# Antibody side chains at the surface of an SMI1/KNR4 protein

The target was an SMI1/KNR4 family protein from Bacillus.

Target sequence: MINLPQIPHLHMNEPASDKHIKEAESQLNMVLPDAYKNLLKQTNGCSVGGDVLLYGTVDITERNATWEVQQYASGYVAIGDDGGGQVLLMRLVEEEKGMDC

Starting antibody Fv: VH: EVQLQESGPSLVKPSQTLSLTCSVTGDSISSRAWSWIRKFPGNKLEYMGYILLPGYTRYHPSLKSRISITRDTSKNQHYLQLSSVTTEDTATYYCANFQLRYWGEGTLVTVSA VL: DIVLTQSPATLSVTPGDSVSLSCRASQSVKRPLHWYQQKSHESPRLLIKYASELLSGIPSRFSGSGSGTDFTLSINSVETEDFGMYFCQQDSSSPFTFGGGTKLEIK

In silico complex, binder last:
């Protein structure tokens, strides 16, 4: 759980609805990580210091397509960027297949 | 602070290959995606192409047969090669990161006999 | 290709005026529409990313709005340092493209 109120210069949005989260998962054809979904339920994306953008449900599908994440990091999803060519990746949950997890 | 600097010839003859180097300081080039942009006389900007992690490249369709973007992580540099140049390739060339937050100073390349 | 059409081509103003610059996309770019300033003999400087996200270090008199196909860069009370070229740029769909620019000049 990210403790958002303790981050200075944070710009927050309205929480994402369960419907919008499921639509994003459908568009991405993946189950989003619980940690990222918990963030979305607190704020549907956010900006940190005007430099880092954490994606909301309206951006995440298009941004993952533009970064081409599935070409080079297929077990990950992009959840943000710094606007300067760095991408923030989160590992997808290895469900049903990860019996040793 | 990320800083970029272009280097290479300022004059290239038609039909030759234009080769430019982008030297990066303040960050490792392996942690970012990088791009090349050019500005023609008359203030028209063209996004020429980019190199993503782990080295995938994408190029403007009009340049695809002539352009190559590469990198050398040991030198912290990335490169532009543009073959078979004509006078229409005369422009100021900039290196930048993929999302164009950090830009080099730009270098004017003139293609002339 | 997504064509970005900027208007007006030239905007002549006096310092202290407030202005709006338009960028219109030929098809939807959603939010990845970015604004740059380029002064004579300088490299472009990123001002606004994702239509409305002001980059750190950029004066608060700059703001951006819009989504989809219609985008606006606003400068509240233009200062003498603001004169120069302004470009919009999209990285929603390859090939990524720039607008033709708006020149902001002193009246």
């Amino acid at each position: 759980m990210i403790n958002l109120p303790q981050i200075p210069h944070l710009h927050m949005n309205e929480p994402a609805s369960d419907k919008h989260i499921k639509e994003a998962e459908s568009q991405l054809n993946m189950v989003l990580p619980d940690a990222y979904k918990n963030l979305l339920k607190q704020t549907n994306g956010c900006s940190v210091g005007g430099d880092v953008l954490l994606y909301g449900t309206v951006d995440i599908t298009e941004r993952n397509a533009t970064w081409e994440v599935q070409q080079y990091a297929s077990g990950y999803v992009a959840i943000g960027d710094d606007g300067g060519g760095q991408v923030l990746l989160m590992r997808l949950v290895e469900e049903e297949k990860g019996m040793d997890c | 602070e990320v800083q970029l600097q272009e280097s290479g010839p300022s004059l290239v003859k038609p039909s030759q290959t234009l080769s430019l180097t982008c030297s990066v300081t303040g960050d490792s080039i392996s942690s970012r995606a990088w791009s090349w942009i050019r500005k023609f006389p008359g203030n028209k900007l063209e996004y020429m192409g980019y190199i993503l992690l782990p080295g995938y490249t994408r190029y403007h369709p009009s340049l695809k047969s002539r352009i190559s973007i590469t990198r050398d992580t040991s030198k912290n540099q990335h490169y532009l090669q543009l073959s078979s140049v004509t006078t229409e390739d005369t422009a100021t060339y900039y290196c930048a990161n993929f999302q164009l937050r950090y830009w080099g100073e730009g270098t004017l390349v003139t293609v002339s006999a | 290709d997504i064509v970005l059409t900027q208007s007006p081509a030239t905007l002549s103003v006096t310092p202290g005026d407030s202005v709006s610059l338009s960028c219109r996309a030929s098809q939807s770019v959603k939010r990845p529409l970015h604004w740059y300033q380029q002064k004579s003999h300088e490299s472009p400087r990123l001002l606004i990313k994702y239509a409305s996200e002001l980059l750190s270090g950029i004066p608060s008199r700059f703001s951006g709005s819009g989504s989809g196909t219609d985008f606006t860069l606003s400068i509240n009370s233009v200062e003498t340092e603001d004169f120069g070229m302004y470009f919009c740029q999209q990285d929603s769909s390859s090939p990524f493209t720039f607008g033709g620019g708006t020149k902001l000049e002193i009246k």

Every structure and outcome described here came from computational prediction, with nothing measured.

## The target helices from Asp59 to Tyr72

The first mutant, VL S92N (numbered sequentially along each chain), left the modelled interface essentially unchanged. Ser92, in CDR-L3, had only grazed target Glu62, Arg63 and Thr66. The longer asparagine rested against Glu62, but this brought no clear benefit, and the starting design remained the parent.

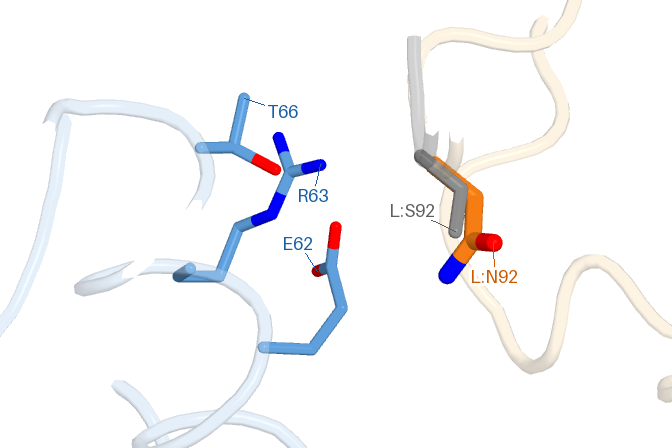
VL S92N is shown beside target Glu62, Arg63 and Thr66, with the old side chain gray, the new one orange and target residues blue. Here and below, any dashes link polar atoms that lie close in one sampled model; the discussion ignores those that don't recur across predictions.

With VH L53G, the modelled interface deteriorated. Leu53 of CDR-H2 had merely brushed target Tyr72, and glycine made no lasting contact. Nearby, VH Leu52 and Tyr56 lost their packing against target Glu68 and Gln71, respectively. Glycine frees the backbone, so the leucine may have mattered mainly by keeping its loop in shape.

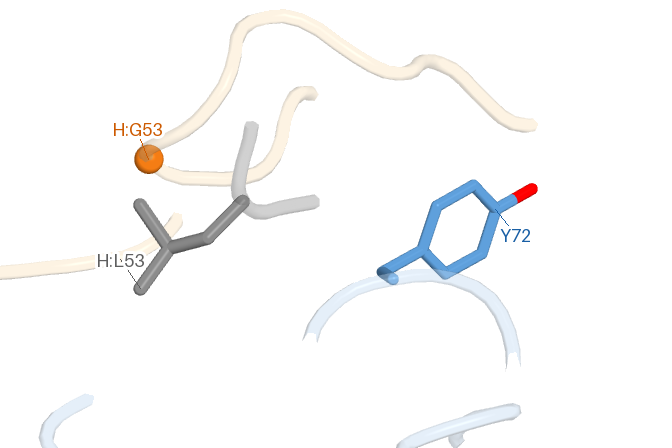
VH L53G is shown beside target Tyr72.

VL P32R was far inferior to the parent by the score. Pro32 of CDR-L1 had lain against target Arg63, whereas the mutant could not be placed reliably on the target. A compact, rigid residue probably suited this spot better than a long cation next to another arginine.

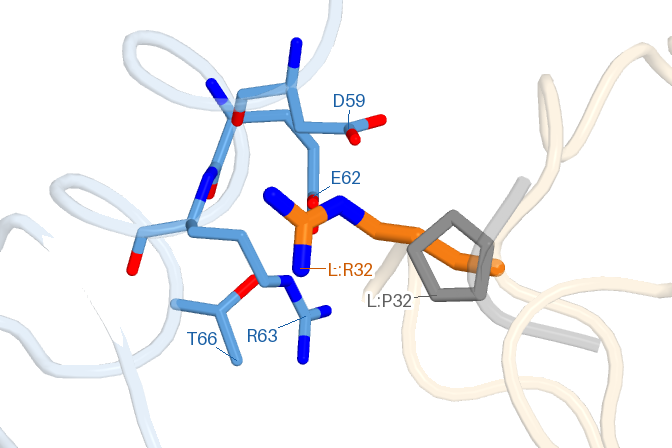
VL P32R is overlaid on the parent's pose, near target Asp59, Glu62, Arg63 and Thr66.

VH F98P came out level with the parent and was not kept. In CDR-H3, Phe98 had contacted target Thr66 and Trp67. Proline retained only Trp67, against which VH Tyr50 now also settled. Such rearrangements may have offset the loss of the aromatic ring.

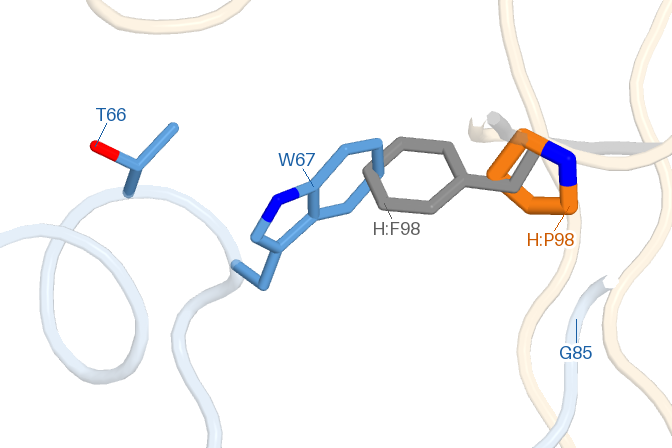
VH F98P is shown with target Thr66, Trp67 and Gly85.

The modelled interface deteriorated sharply with VL D91Y. Asp91 of CDR-L3 had held target Arg63 through a salt bridge and a backbone hydrogen bond. The tyrosine mutant gave no trustworthy binding geometry, plausibly because a bulky neutral ring could not replace the charge pairing.

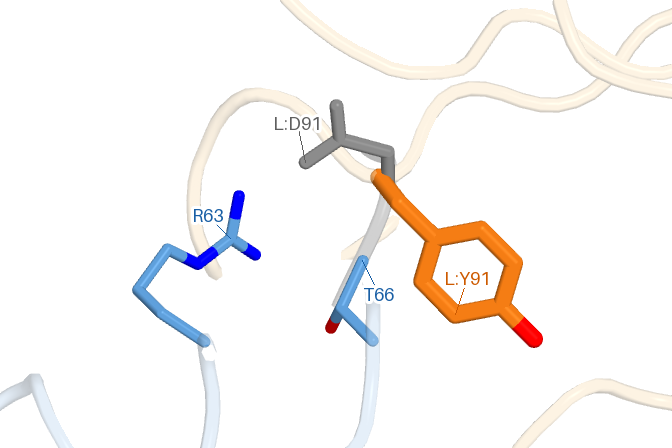
VL D91Y is shown with target Arg63 and Thr66.

## The target aspartates and the Leu53 surface

VH R32K was inferior by the score, although it conserved the charge. Like Arg32, the lysine in CDR-H1 formed a salt bridge with target Asp82 and lay along Gly85 and Gln86. It lacked arginine's hydrogen bonds to Gln86 and the Gly84 backbone, however. This suggested that the site needed the branched hydrogen-bonding group of arginine as well as a positive charge.

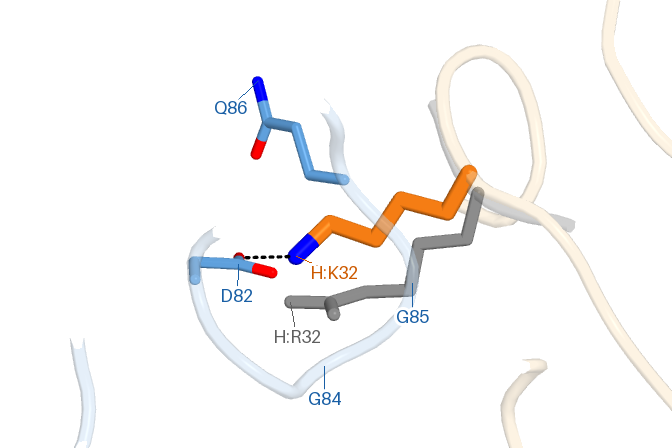
VH R32K is shown with target Asp82, Gly84, Gly85 and Gln86.

VL R31W made the modelled interface deteriorate greatly. Arg31 of CDR-L1 had formed a salt bridge with target Asp59. Tryptophan still touched Asp59 and also reached target Leu53, but the added nonpolar contact apparently could not compensate for taking away the carboxylate's charged partner.

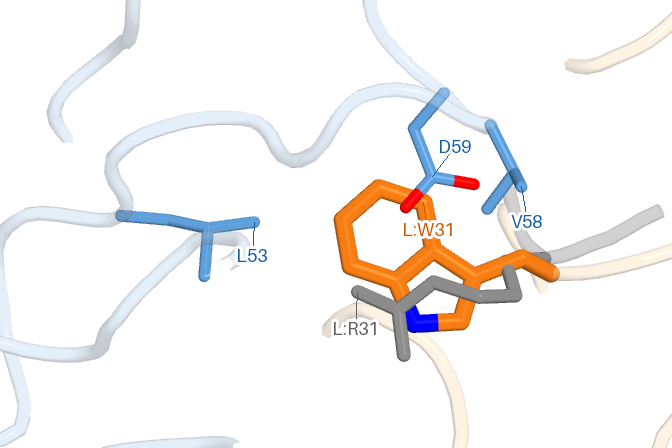
VL R31W is shown with target Leu53, Val58 and Asp59.

With VL Y50M, the modelled interface improved, and this mutant became the parent. Tyr50 of CDR-L2 had packed against target Leu53 and Arg63 and formed hydrogen bonds with Arg63 and Asp81. Methionine gave up those bonds, kept the packing and extended it to target Asp59. Elsewhere, VL Pro32 reached target Glu62, and VH Tyr50 gained a hydrogen bond to target Glu68. A flexible nonpolar chain may have fitted this surface better than a rigid ring.

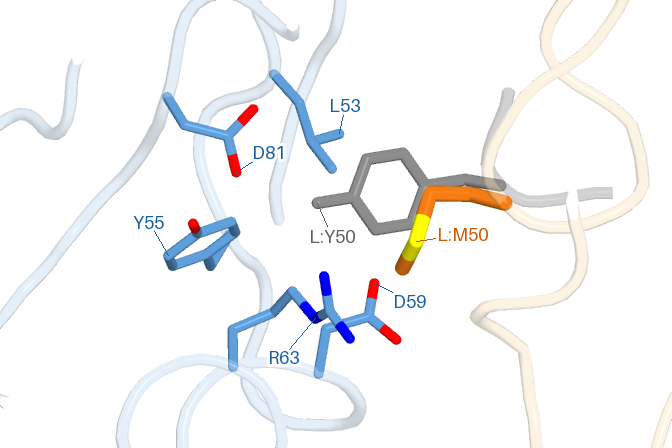
VL Y50M is shown with target Leu53, Tyr55, Asp59, Arg63 and Asp81.

## Around the target's glycine-rich loop

The mutant VH R101E + VL L54M + VL S56G was far inferior to the new parent by the score. Arg101 of CDR-H3 had paired with target Asp51, bonded to the Asp82 backbone and lain across Gly83 and Gly84. Glutamate kept the Gly83 contact but put a negative charge near Asp51. In CDR-L2, Met54 stayed peripheral, while Gly56 exchanged serine's hydrogen bonds to Asp51 for a backbone bond with target Gly50. Charge repulsion was a likely cause, although the edits were not tested separately.

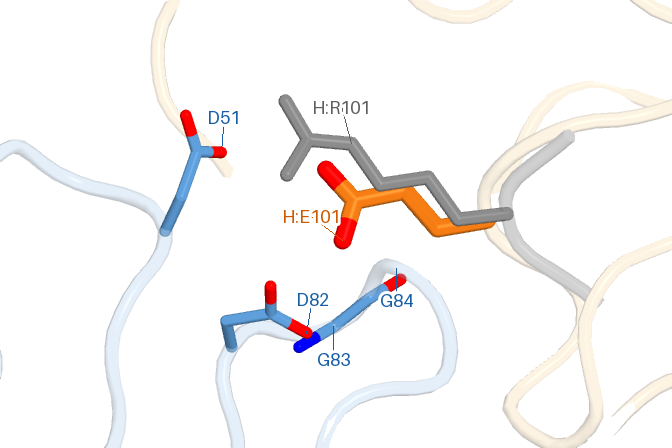
VH R101E is shown with target Asp51, Asp82, Gly83 and Gly84.

A large deterioration also followed VH R32S + VH R58K + VL P32H, for which no dependable complex was predicted. In the parent, VH Arg32 had paired with target Asp82, VH Arg58 in CDR-H2 had paired with target Glu68, and VL Pro32 had rested on target Glu62 and Arg63. Serine lacks arginine's charge and reach, but any of the edits could have contributed.

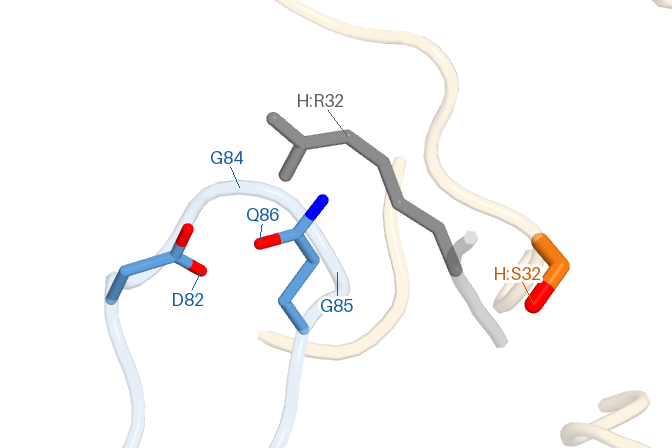
VH R32S is shown with target Asp82, Gly84, Gly85 and Gln86.

VH S31T made no appreciable difference to the score, and the parent stayed. Both serine and threonine at this CDR-H1 position only skimmed target Gly85 and Gln86, so the extra methyl group seemingly had little to engage.

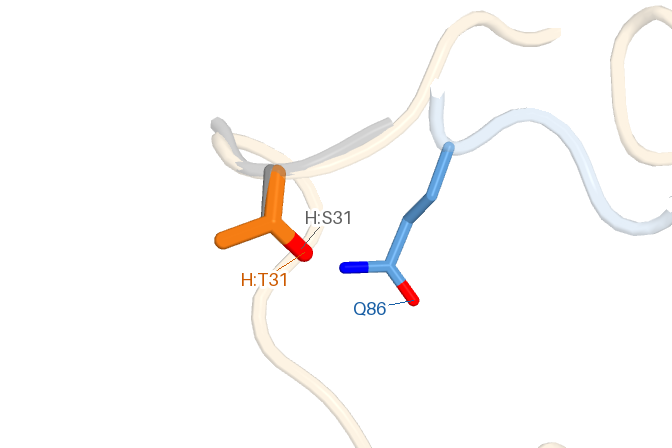
VH S31T is shown beside target Gln86.

VL K49R proved superior by the score and was carried forward. Lys49, a framework residue bordering CDR-L2, had touched target Asp51 and bonded to its backbone. Arginine preserved that hydrogen bond, packed against target Leu53 and Gly83, and formed a salt bridge with target Asp81. Its longer, flatter end probably allowed it to reach a carboxylate that lysine had not engaged.

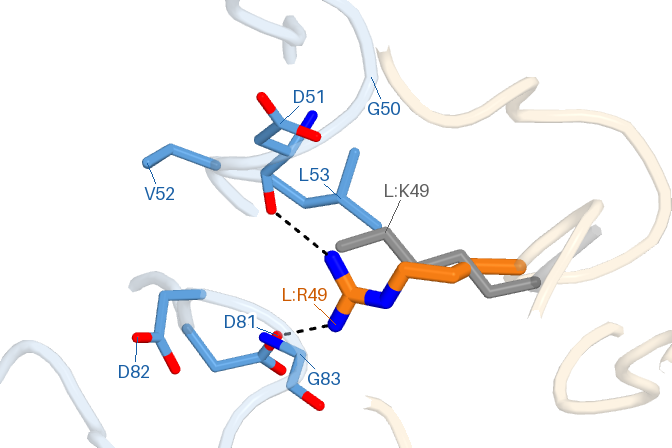
VL K49R is shown with target Asp51, Leu53, Asp81, Gly83 and their neighbours.

With VH Q99H + VH R101H + VL R49K, the modelled interface deteriorated severely. In CDR-H3, His99 kept glutamine's packing against target Trp67, Asp81 and Gly83 but lost the hydrogen bond to Asp81. VH His101 scarcely reached target Asp51, with which arginine had formed a salt bridge, and the return to VL Lys49 removed the bridge to Asp81. The combined loss of partners for these aspartates offered a reasonable explanation, though each edit's share was unresolved.

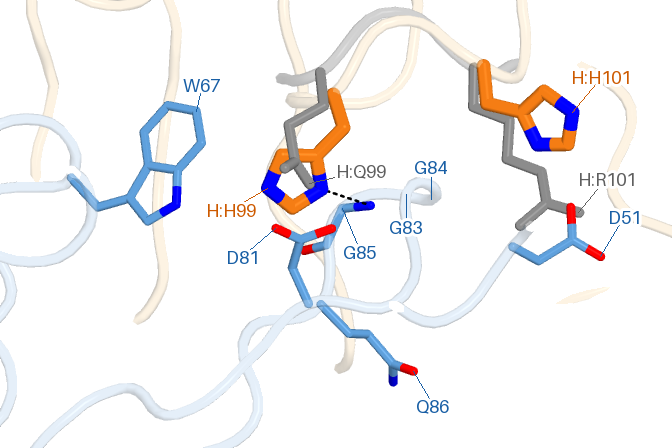
VH Q99H + VH R101H is shown with target Asp51, Trp67, Asp81 and Gly83 through Gln86.

## The rim and centre of the interface

The modelled interface improved with VH Y56L + VL L54S + VL S92N, which became the parent. In CDR-H2, Leu56 made only glancing contact with target Glu68 and Gln71, where tyrosine had packed against Gln71, and nearby VH Leu52 gained contact with target Trp67. VL Ser54, like the leucine before it, hardly met the target. VL Asn92 packed against target Glu62 and formed a hydrogen bond with it. Since S92N alone had been neutral in the starting design, the contacts did not single out the source of the gain.

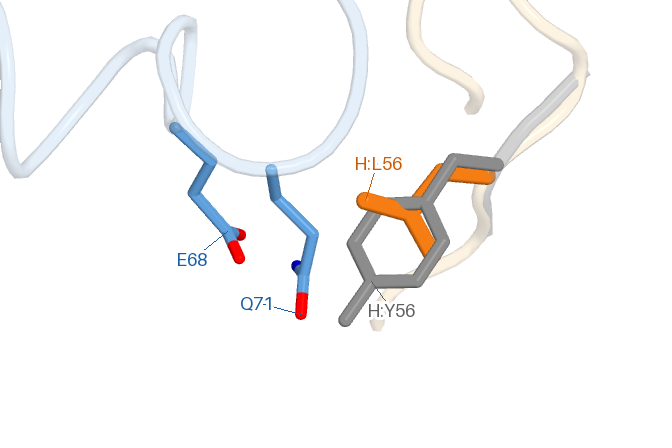
VH Y56L is shown with target Glu68 and Gln71.

VH R32K + VH Q99H + VL K30Y was far inferior by the score. VH Lys32 still lay along target Gly85 and Gln86, but lacked arginine's hydrogen bonds and, this time, the salt bridge to Asp82. VH His99 lost glutamine's bonds to target Asp81 and the Gly85 backbone. In CDR-L1, Tyr30 contacted target Val58, whereas lysine had contacted Glu62. The loss of polar contacts probably mattered, in keeping with R32K alone, but the other edits could not be excluded.

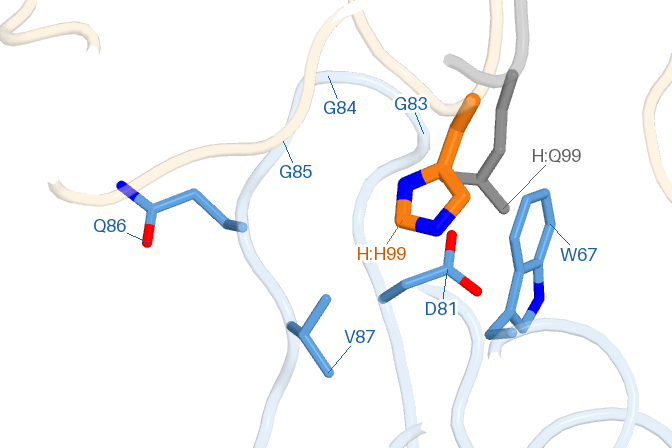
VH Q99H is shown with target Trp67, Asp81 and Gly83 through Val87.

VH L53G + VH R101Q + VL R49K brought a steep deterioration, and the Fv's placement on the target became uncertain. In the parent, VH Leu53 had packed against target Tyr72, while VH Arg101 and VL Arg49 had paired with target Asp51 and Asp81, respectively. VH Gly53 and VL Lys49 had each been disfavored in single-edit comparisons, and removing the charge at VH 101 may have compounded their effects.

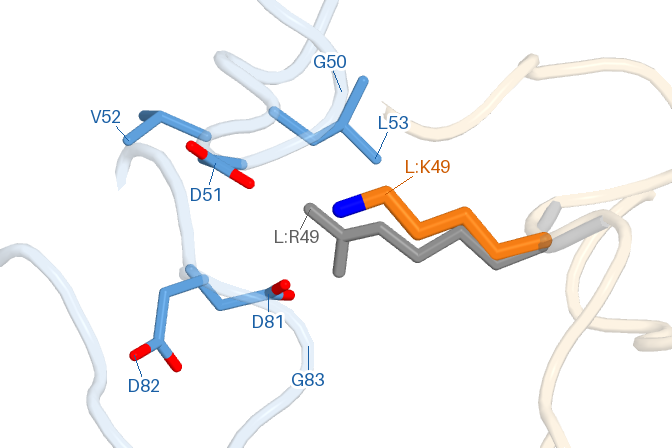
VL R49K is overlaid on the parent's pose, near target Asp51, Leu53, Asp81 and Gly83.

## The interface as a whole

The best design carried VH Y56L + VL K49R + VL Y50M + VL L54S + VL S92N. It was far superior to the start by the score, and its interface was predicted with confidence.

Final design: VH: EVQLQESGPSLVKPSQTLSLTCSVTGDSISSRAWSWIRKFPGNKLEYMGYILLPGLTRYHPSLKSRISITRDTSKNQHYLQLSSVTTEDTATYYCANFQLRYWGEGTLVTVSA VL: DIVLTQSPATLSVTPGDSVSLSCRASQSVKRPLHWYQQKSHESPRLLIRMASESLSGIPSRFSGSGSGTDFTLSINSVETEDFGMYFCQQDNSSPFTFGGGTKLEIK

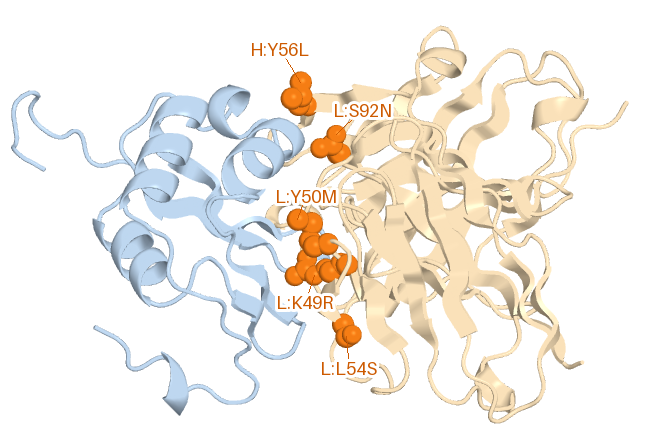
The whole final complex is shown with the target pale blue, the binder pale orange and side chains that differ from the start as orange spheres.

Above all, the predictions favored arginines facing the target's aspartates: VH Arg32 at Asp82, VH Arg101 at Asp51, VL Arg49 at Asp81 and VL Arg31 at Asp59. At VH 32 and VL 49, lysine was an inferior substitute, suggesting that reach and hydrogen-bond geometry counted alongside charge. Target Arg63 called for the opposite charge, supplied by VL Asp91, with compact VL Pro32 and flexible, nonpolar VL Met50 beside it. VH Gln99 and VH Arg58 provided polar partners for target Asp81 and Glu68, although neither was edited alone.

The predictions tolerated the edits tried at VH 31, 56 and 98 and at VL 92, as well as serine at VL 54. They disfavored glycine at VH 53, arginine at VL 32, aromatic rings in place of the salt-bridging residues at VL 31 and 91, and every tested combination that removed the positive charge at VH 101.